# A minibinder against trafficking protein particle complex subunit 2-like protein

The target was trafficking protein particle complex subunit 2-like protein from Ascaridoidea.

Target sequence: MAICIALIGRDSSPLFVSVYERELHREFDIHMFLYCSLDIVDEKVDGANRSQELYLGPLIADQKFKSFGYVTNTNVKMVLIAEVGNSTLKDQDVRLIFKRLHNAYYSALSNPFYVPGQVMKSRFLEEVAQEVFVR

Starting binder sequence: DESIEDYIEALEQMAERIKRRLEKEGIPITEEIEEEIEEVLEEVFNKVKENRDNSSEYKRELIRLLWAAMRKLRKLVRRVRRRRQ

Modelled complex:
């Protein structure tokens, strides 16, 4: 079960940030962990050993949370956060979630009224988020 | 439940992580860099003080201020990196 899904634009703009409603009592902690996770994404993207694969895998973990990363070729960053003790999200499950998020992102981007860089109001992104919060 | 003191401490920890990151990259932490970081934090502290008394709107404002600070600090890091290239 994931507790947060985030899509972050090229200028660090939060395009879509969704926190599971049952975790809102820890919302600030989750946002700080998201910040830490983005720091690791930057290291992986800017490093000399950069992979060509979009999926970055595990980013960081502490006593409460762990995160996984993904970056598009246009440098849109995606982060999934789960509780550190979660055992139901296998690597393959996370890869599929990011693939769905990527497709939802492209669908939202194809809306002719959407202005790139702005917050994405997408029912598809919301649906993906709700599915991963409840599973 | 989080308190204002925890929020302030987290902001200070964010500043320390940025400084450690820059040092890891071989970029010295000058007084100019320290002052720019402190200006961002002071701005947030002042706005947090002004908005203390509205519980649900207050938390949304704290999150918005956190992201504003994060964006400013990440822009600072990018500018500092460009000067070194």
């Amino acid at each position: 079960m994931a507790i947060c899904i985030a899509l972050i634009g090229r200028d660090s703009s939060p395009l879509f940030v969704s926190v599971y409603e049952r975790e809102l009592h820890r919302e600030f902690d989750i946002h700080m962990f998201l910040y830490c996770s983005l720091d690791i994404v930057d290291e992986k993207v800017d490093g000399a050993n950069r992979s060509q694969e979009l999926y970055l895998g595990p980013l960081i973990a502490d006593q409460k949370f762990k995160s996984f990363g993904y970056v598009t070729n246009t440098n849109v960053k995606m982060v999934l956060i789960a509780e550190v003790g979660n055992s139901t999200l296998k690597d393959q499950d996370v890869r599929l979630i990011f693939k769905r998020l990527h497709n939802a992102y492209y669908s939202a981007l194809s809306n002719p009224f959407y202005v790139p860089g702005q917050v994405m109001k997408s029912r598809f992104l919301e649906e993906v988020a709700q599915e991963v919060f409840v599973r | 439940d989080e308190s204002i003191e925890d929020y302030i401490e987290a902001l200070e920890q964010m500043a320390e992580r940025i400084k450690r990151r820059l040092e890891k990259e071989g970029i010295p932490i000058t007084e100019e860099i320290e002052e720019e970081i402190e200006e961002v934090l002071e701005e947030v502290f002042n706005k947090v003080k002004e908005n203390r008394d509205n519980s649900s709107e207050y938390k949304r404002e704290l999150i918005r201020l956190l992201w504003a600070a994060m964006r400013k600090l990440r822009k600072l890091v990018r500018r500092v990196r460009r000067r070194r290239q």

All structures and changes in binding described here were predicted by computation, and none was measured.

## The binder's first and third helices

Round 1 made the substitutions R17K+L66F. R17, in the binder's first helix, had rested against target C36 and formed a salt bridge with target D39, while L66, in the third helix, had touched target H31. In the prediction, the mutant looked like a wash, and the parent sequence, the best design so far, was retained. K17 only grazed target M32 and C36, and F66 stayed against H31. A new salt bridge from binder R21 to target E43 may have offset the lost one.

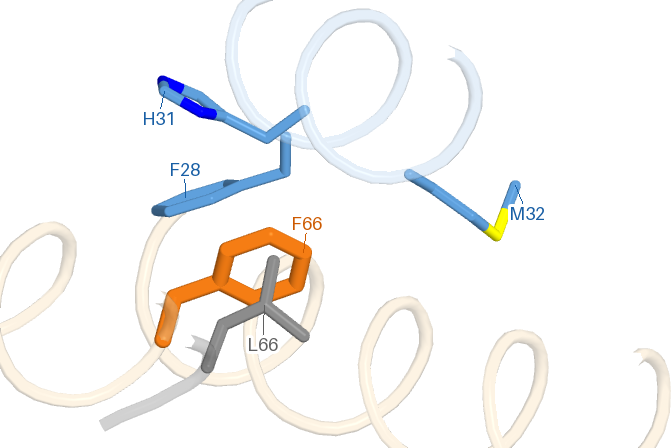
L66F beside target F28, H31 and M32, with the old side chain in gray, the new one in orange and target residues in blue. These views use one predicted model apiece and draw its polar contacts as dashes; some don't hold up in repeat predictions, and the text doesn't count them.

Round 2 tried I63E+R71E in the third helix. I63 had lain against target E27, F28 and H31; R71 had touched target S12 and held target D11 by a salt bridge and a hydrogen bond to its backbone. Modelled binding dropped steeply. The variant could not be placed reliably, but each new carboxylate would have faced an acidic target residue, making repulsion a plausible cause.

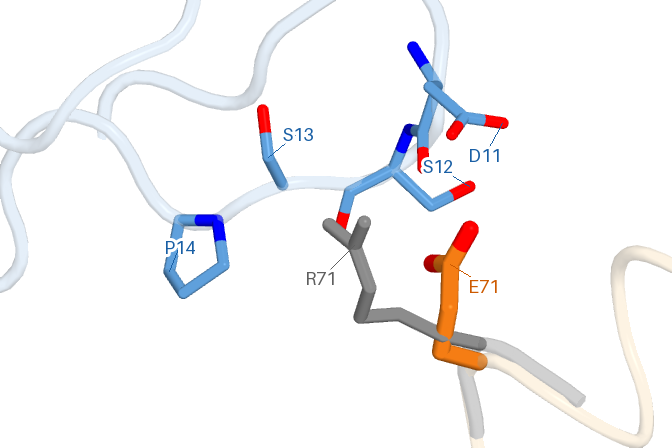
R71E, with the variant superimposed on the earlier design's pose, near target D11, S12, S13 and P14.

Round 3 combined E2D+R74Y. E2, in the binder's N-terminal loop, had touched target F28. R74, in the third helix, had made a hydrogen bond to target S12 and a salt bridge to target D42, close to the like charge of K77. The prediction placed the pair far below the parent sequence. No dependable pose emerged, though losing the charge that paired with D42 seemed more disruptive than shortening an acidic side chain.

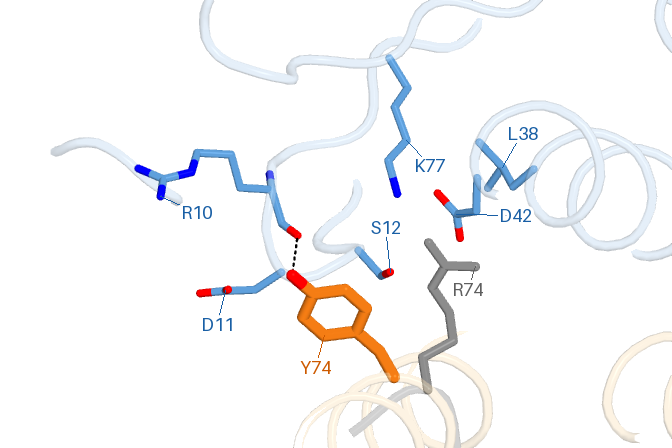
R74Y among target R10, D11, S12, L38, D42 and K77.

Round 4 introduced R21M+R81I. R21, in the first helix, had formed a salt bridge with target D39, and R81, late in the third, had brushed target D46. The change was neutral for predicted binding. M21 scarcely reached D39 and I81 made no lasting contact, but binder E2 gained contacts with target H25 and R26, possibly in compensation.

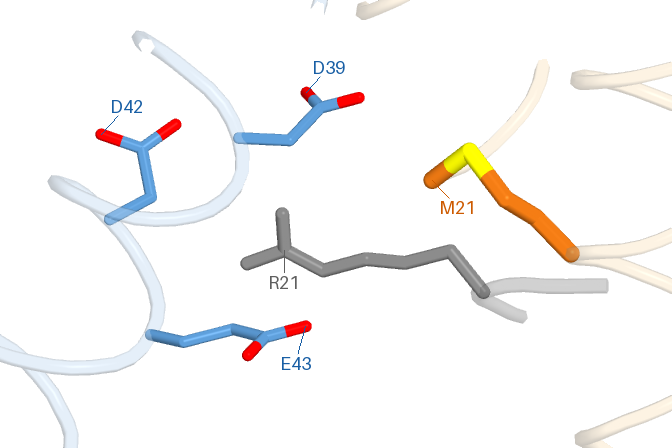
R21M near target D39, D42 and E43.

In round 5, R21K+W67Y altered the same partner of target D39 along with a third-helix tryptophan, which had lain against target I8, P14, L34 and L38 and hydrogen-bonded to H31. The computed consequence was preserved binding, and the parent sequence stood. K21 kept the salt bridge, and binder R74 added one to D39. Y67 kept the hydrogen bond and touched target P14, V17, H31 and L34, suggesting that another aromatic ring with a polar group could serve here.

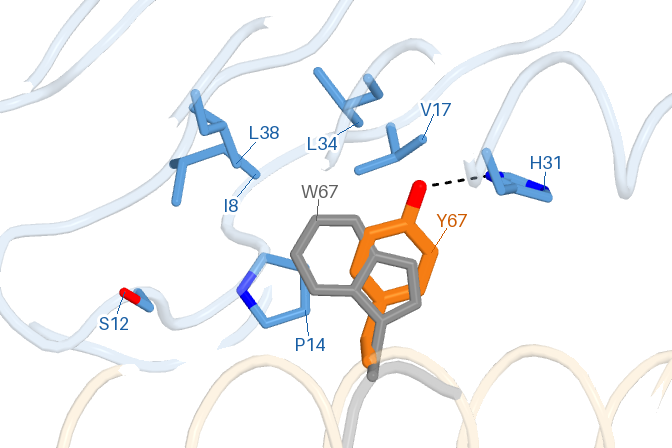
W67Y with target I8, P14, V17, H31, L34 and L38.

Round 6 made D6E+R78K, in the first and third helices, where the old residues had only skimmed target F28 and S12, respectively. The predicted effect was negligible. E6 still skimmed F28 and K78 just reached target R10, as might be expected of charge-conserving substitutions at the rim.

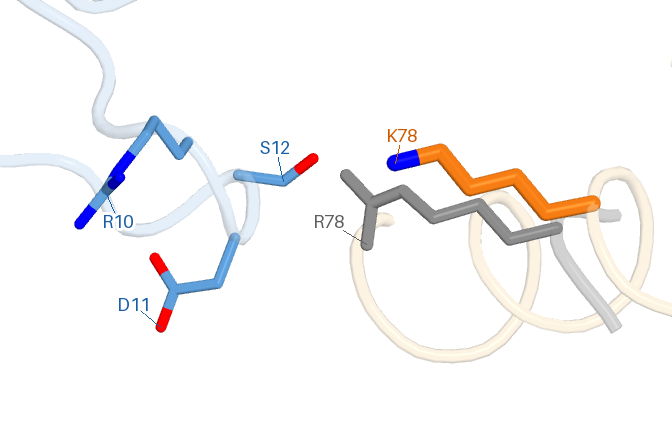
R78K near target R10, D11 and S12.

## Hydrophobic positions and the surface around target F28

Round 7 tested L76F, at a third-helix position with no persistent target contact. The mutant looked like an improvement in the model and became the parent sequence. F76 also stayed clear of the target. Elsewhere, binder E2 gained contact with target R26 and binder L11 with target F28, while binder I63 left target E27. The larger ring may have adjusted how the binder's helices sat together, but no direct contact explained the gain.

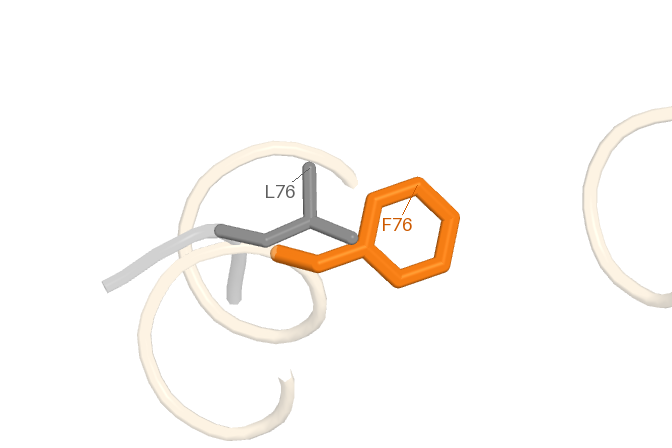
L76F, with no target residue near enough to be drawn.

Round 8 tried L62T, replacing a third-helix leucine that had leaned on target F28. Predicted binding fell. T62 still touched F28, but the recent contacts of binder E2 and L11 disappeared, as did that of binder L66 with target M32. A smaller, more polar side chain probably supported this hydrophobic cluster less well, despite new salt bridges to target D42 and E43.

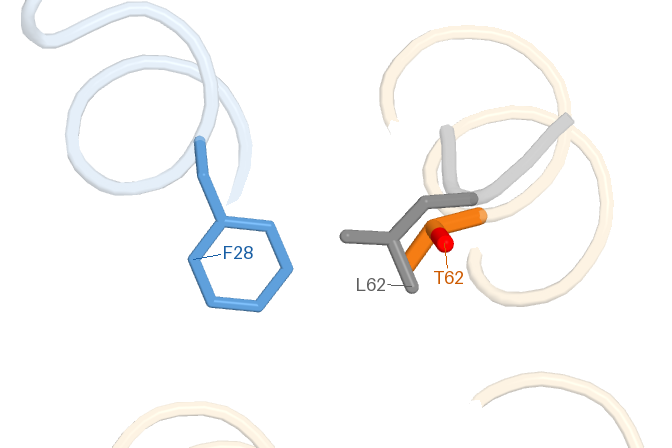
L62T beside target F28.

Round 9 paired Y7M+K75R. Y7, in the first helix, had rested on target F28, whereas K75, in the third, had lacked a regular partner. The computation placed this variant far above the parent sequence, and both substitutions were carried forward. M7 stayed on F28, R75 formed a salt bridge with target D11, and binder I63 regained target E27. Flexible methionine may have fitted the ring better, and arginine may have reached a carboxylate that lysine missed, but their contributions were not separated.

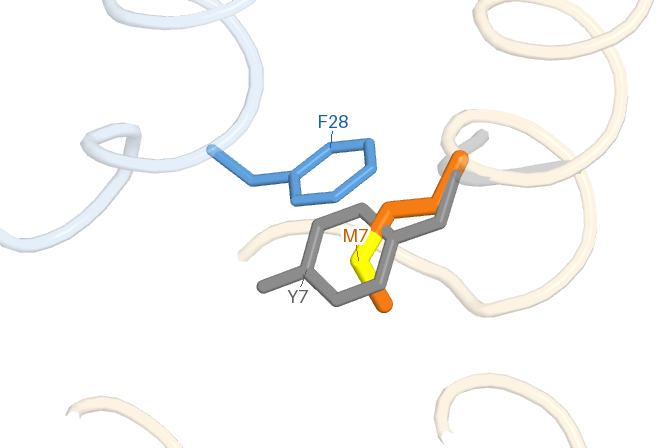
Y7M beside target F28.

Round 10 introduced E2S+L66F. By then E2 lay against target R26 and F28 and hydrogen-bonded to the backbone of F28 and D29, while L66 touched target F28 and M32. The pair was a large setback for predicted binding. S2 made no lasting contact, F66 lay against target H31 and M32, and binder L11 lost both F28 and M32. L66F had been tolerated in round 1, so the cause could have been the lost loop contacts, a poorer fit of the ring in this newer parent sequence, or both.

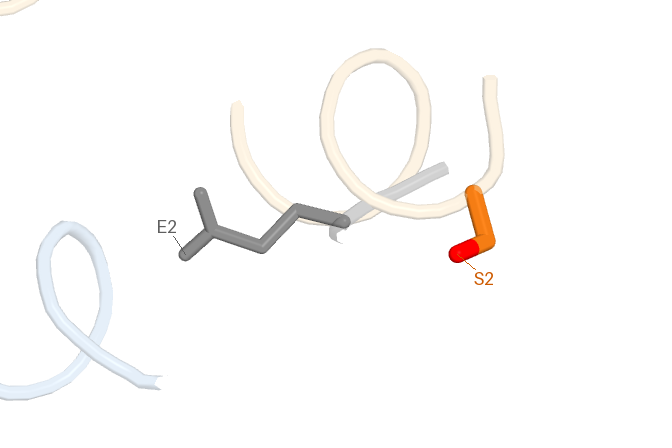
E2S, with the old binder superimposed on the new pose and no target residue near enough to be drawn.

## Along the target helix from M32 to D42

Round 11 made R17Q+R74E. R17 had touched target C36 and paired with D39; R74 had engaged target S12 and D42 while lying along Y35 and L38. The modelled consequence was weakened binding. Q17 made a hydrogen bond to D39, but E74 lost the arginine's contacts and set a negative charge near D42. That reversal was the likelier cause, evidently outweighing a new salt bridge from binder K24 to target E43.

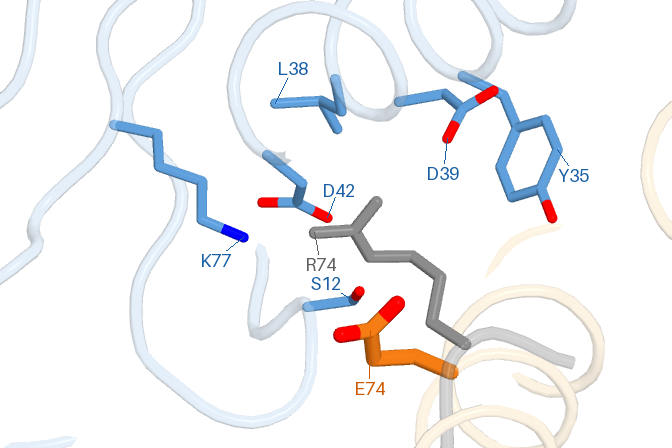
R74E among target S12, Y35, L38, D39, D42 and K77.

Round 12 combined E2D+R17F, changing the loop residue that held target R26, F28 and D29 and the arginine facing target C36 and D39. The effect on computed binding was essentially null, leaving the parent sequence in place. D2 disengaged, while F17 spread over target Y35, C36, D39 and I60, and other first-helix contacts with target F28 and M32 were redistributed. The ring's broad packing may have balanced the lost polar interactions.

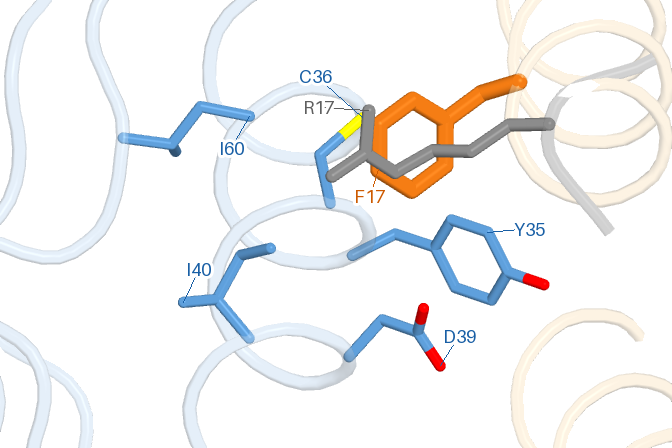
R17F with target Y35, C36, D39, I40 and I60.

Round 13 tested E2W+R74P, replacing the same loop glutamate and the arginine that spanned target S12, Y35, L38 and D42. In the prediction, the mutant looked like a long step backward. W2 touched only target F28, P74 hardly reached S12, and binder R71 lost both its bonds to target D11. Proline lacks a backbone amide hydrogen and may have distorted the third helix besides removing a charge, although W2 could have contributed.

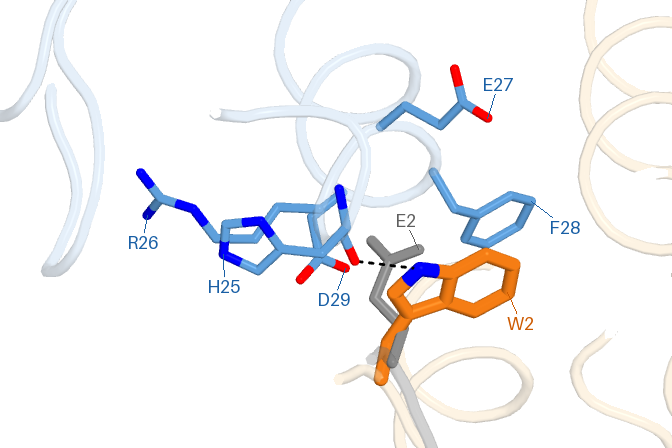
E2W beside target H25, R26, E27, F28 and D29.

Round 14 tried A10G+M14L in the first helix, where A10 had touched target M32 and M14 had touched both M32 and Y35. Binding rose, according to the model, and the variant became the parent sequence. G10 only grazed M32, while L14 kept both partners. Binder R17 now paired with target D62, binder V44 reached target F28 and binder M70 reached target H31, although binder W67 and R75 lost some packing. The more compact side chains perhaps let the helices settle differently; neither substitution was tested alone.

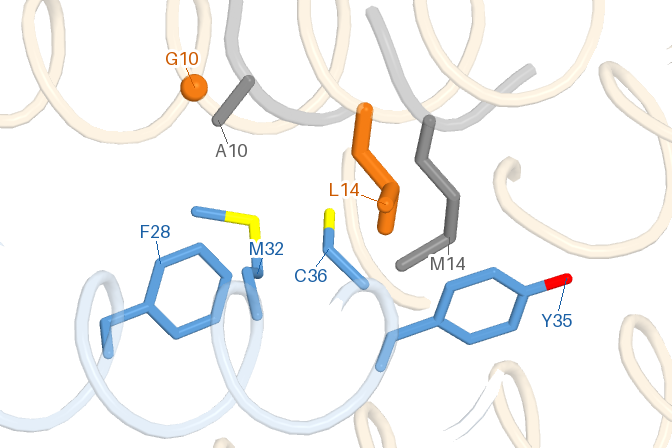
A10G+M14L with target F28, M32, Y35 and C36.

## The charged flanks and the surrounding helices

Round 15 made Y58F, at a third-helix position without sustained target contact. The prediction put it level with the parent sequence, and it was not adopted. F58 likewise found no partner, so the missing hydroxyl apparently mattered little.

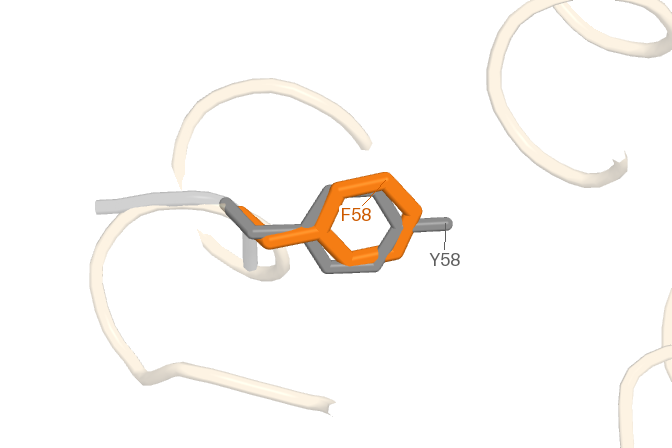
Y58F, with no target residue near enough to be drawn.

Round 16 introduced R75Q+R81M. These third-helix arginines had formed salt bridges with target D11 and D39, respectively. The pair was a setback for modelled binding. Neither new residue held the target, binder L14 left target M32, and binder R17 left target D62. Added contacts from binder R21 and K24 seemingly could not repay the loss of positive charge opposite an acidic surface.

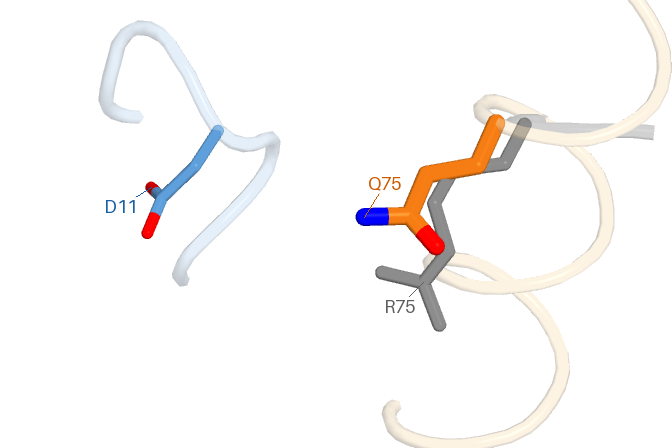
R75Q near target D11.

Round 17 tested R71S alone. The arginine had bonded to both the side chain and the backbone of target D11 and lain against S12 and S13. The predicted consequence was weaker binding. S71 made only a hydrogen bond to the backbone of S12, and binder R75 also lost its salt bridge to D11. Short, uncharged serine probably could not secure this part of the target, in keeping with round 2.

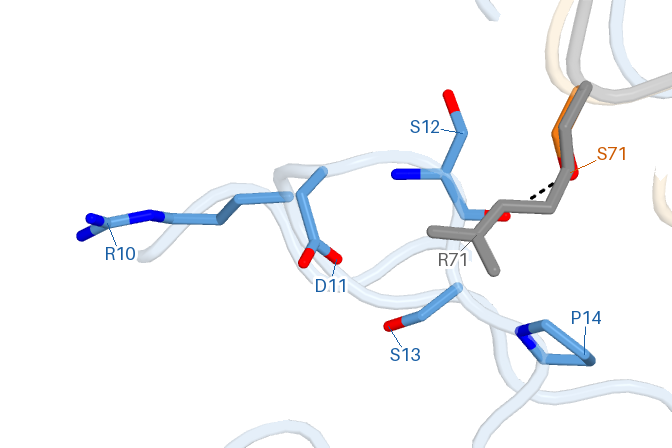
R71S beside target R10, D11, S12, S13 and P14.

Round 18 made R21Y, where the arginine now bridged target D39 and E43. The computed effect was strongly unfavorable. Y21 merely brushed E43, and binder R74 replaced binder R81 as a partner of D39. Lost charge was probably only part of the reason, since methionine had been tolerated in round 4. The bulky ring may have fitted poorly, or this parent sequence may have depended more on R21.

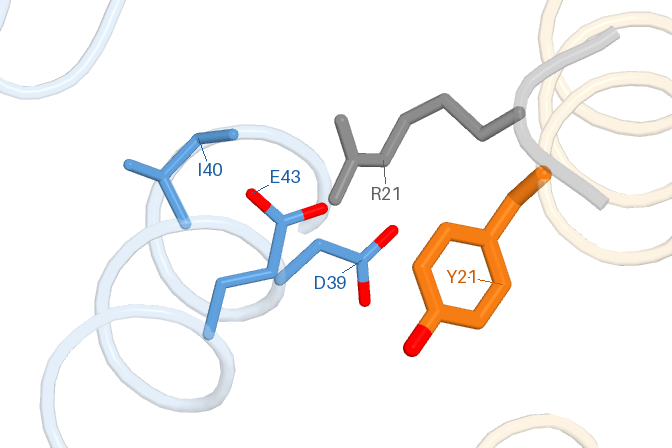
R21Y near target D39, I40 and E43.

Round 19 combined I33V+I63L. I33, in the second helix, had no regular target contact, whereas I63 touched target E27, F28 and H31. The modelled mutant looked no better or worse and was set aside. V33 remained uninvolved, and L63 kept E27 and H31 while losing F28, suggesting some tolerance for an aliphatic side chain of the same size.

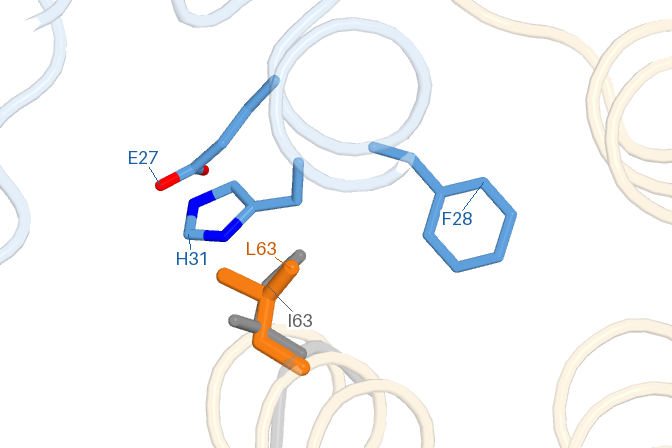
I63L with target E27, F28 and H31.

## The interface as a whole

The best design carried Y7M+A10G+M14L+K75R+L76F. It was predicted to bind far better than the starting binder, with a confidently modelled interface.

Final binder sequence: DESIEDMIEGLEQLAERIKRRLEKEGIPITEEIEEEIEEVLEEVFNKVKENRDNSSEYKRELIRLLWAAMRKLRRFVRRVRRRRQ

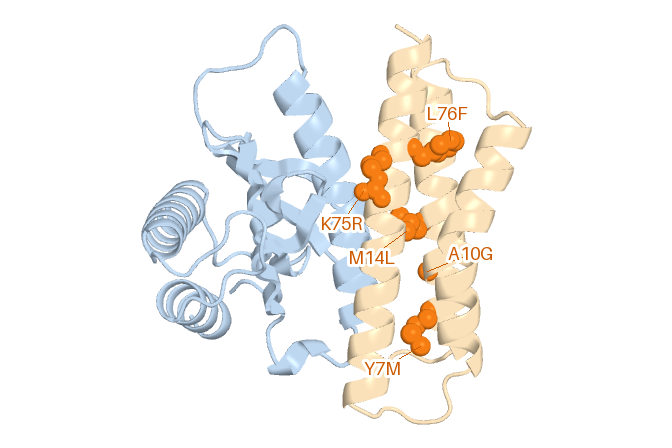
The whole final complex, with the target in pale blue, the binder in pale orange and side chains that differ from the start as orange spheres.

The predictions favored hydrophobic cover for the target helix bearing F28, H31, M32 and Y35. Binder M7, L11, V44, L62, I63 and L66 surrounded F28, while binder L14, I18, M70 and L73 met Y35. Binder position 67 suited an aromatic side chain able to lie on target P14 and hydrogen-bond to H31. Glycine at binder position 10 was favored together with leucine at 14, and phenylalanine at 76 helped without steady target contact.

Around this core, the predictions favored positive charge facing the target's carboxylates: binder R71 and R75 at D11, R74 at D42, R21 at D39 and E43, and possibly R81 at D39. Binder position 17 was more permissive, accepting lysine or phenylalanine in paired substitutions.

The clearest binder changes to avoid, each predicted to weaken binding on its own, were threonine at 62, serine at 71 and tyrosine at 21. Paired substitutions also argued against acidic residues at 63 and 71, against E2S+L66F, and against replacing R74, since every variant lacking that arginine was predicted to bind less well.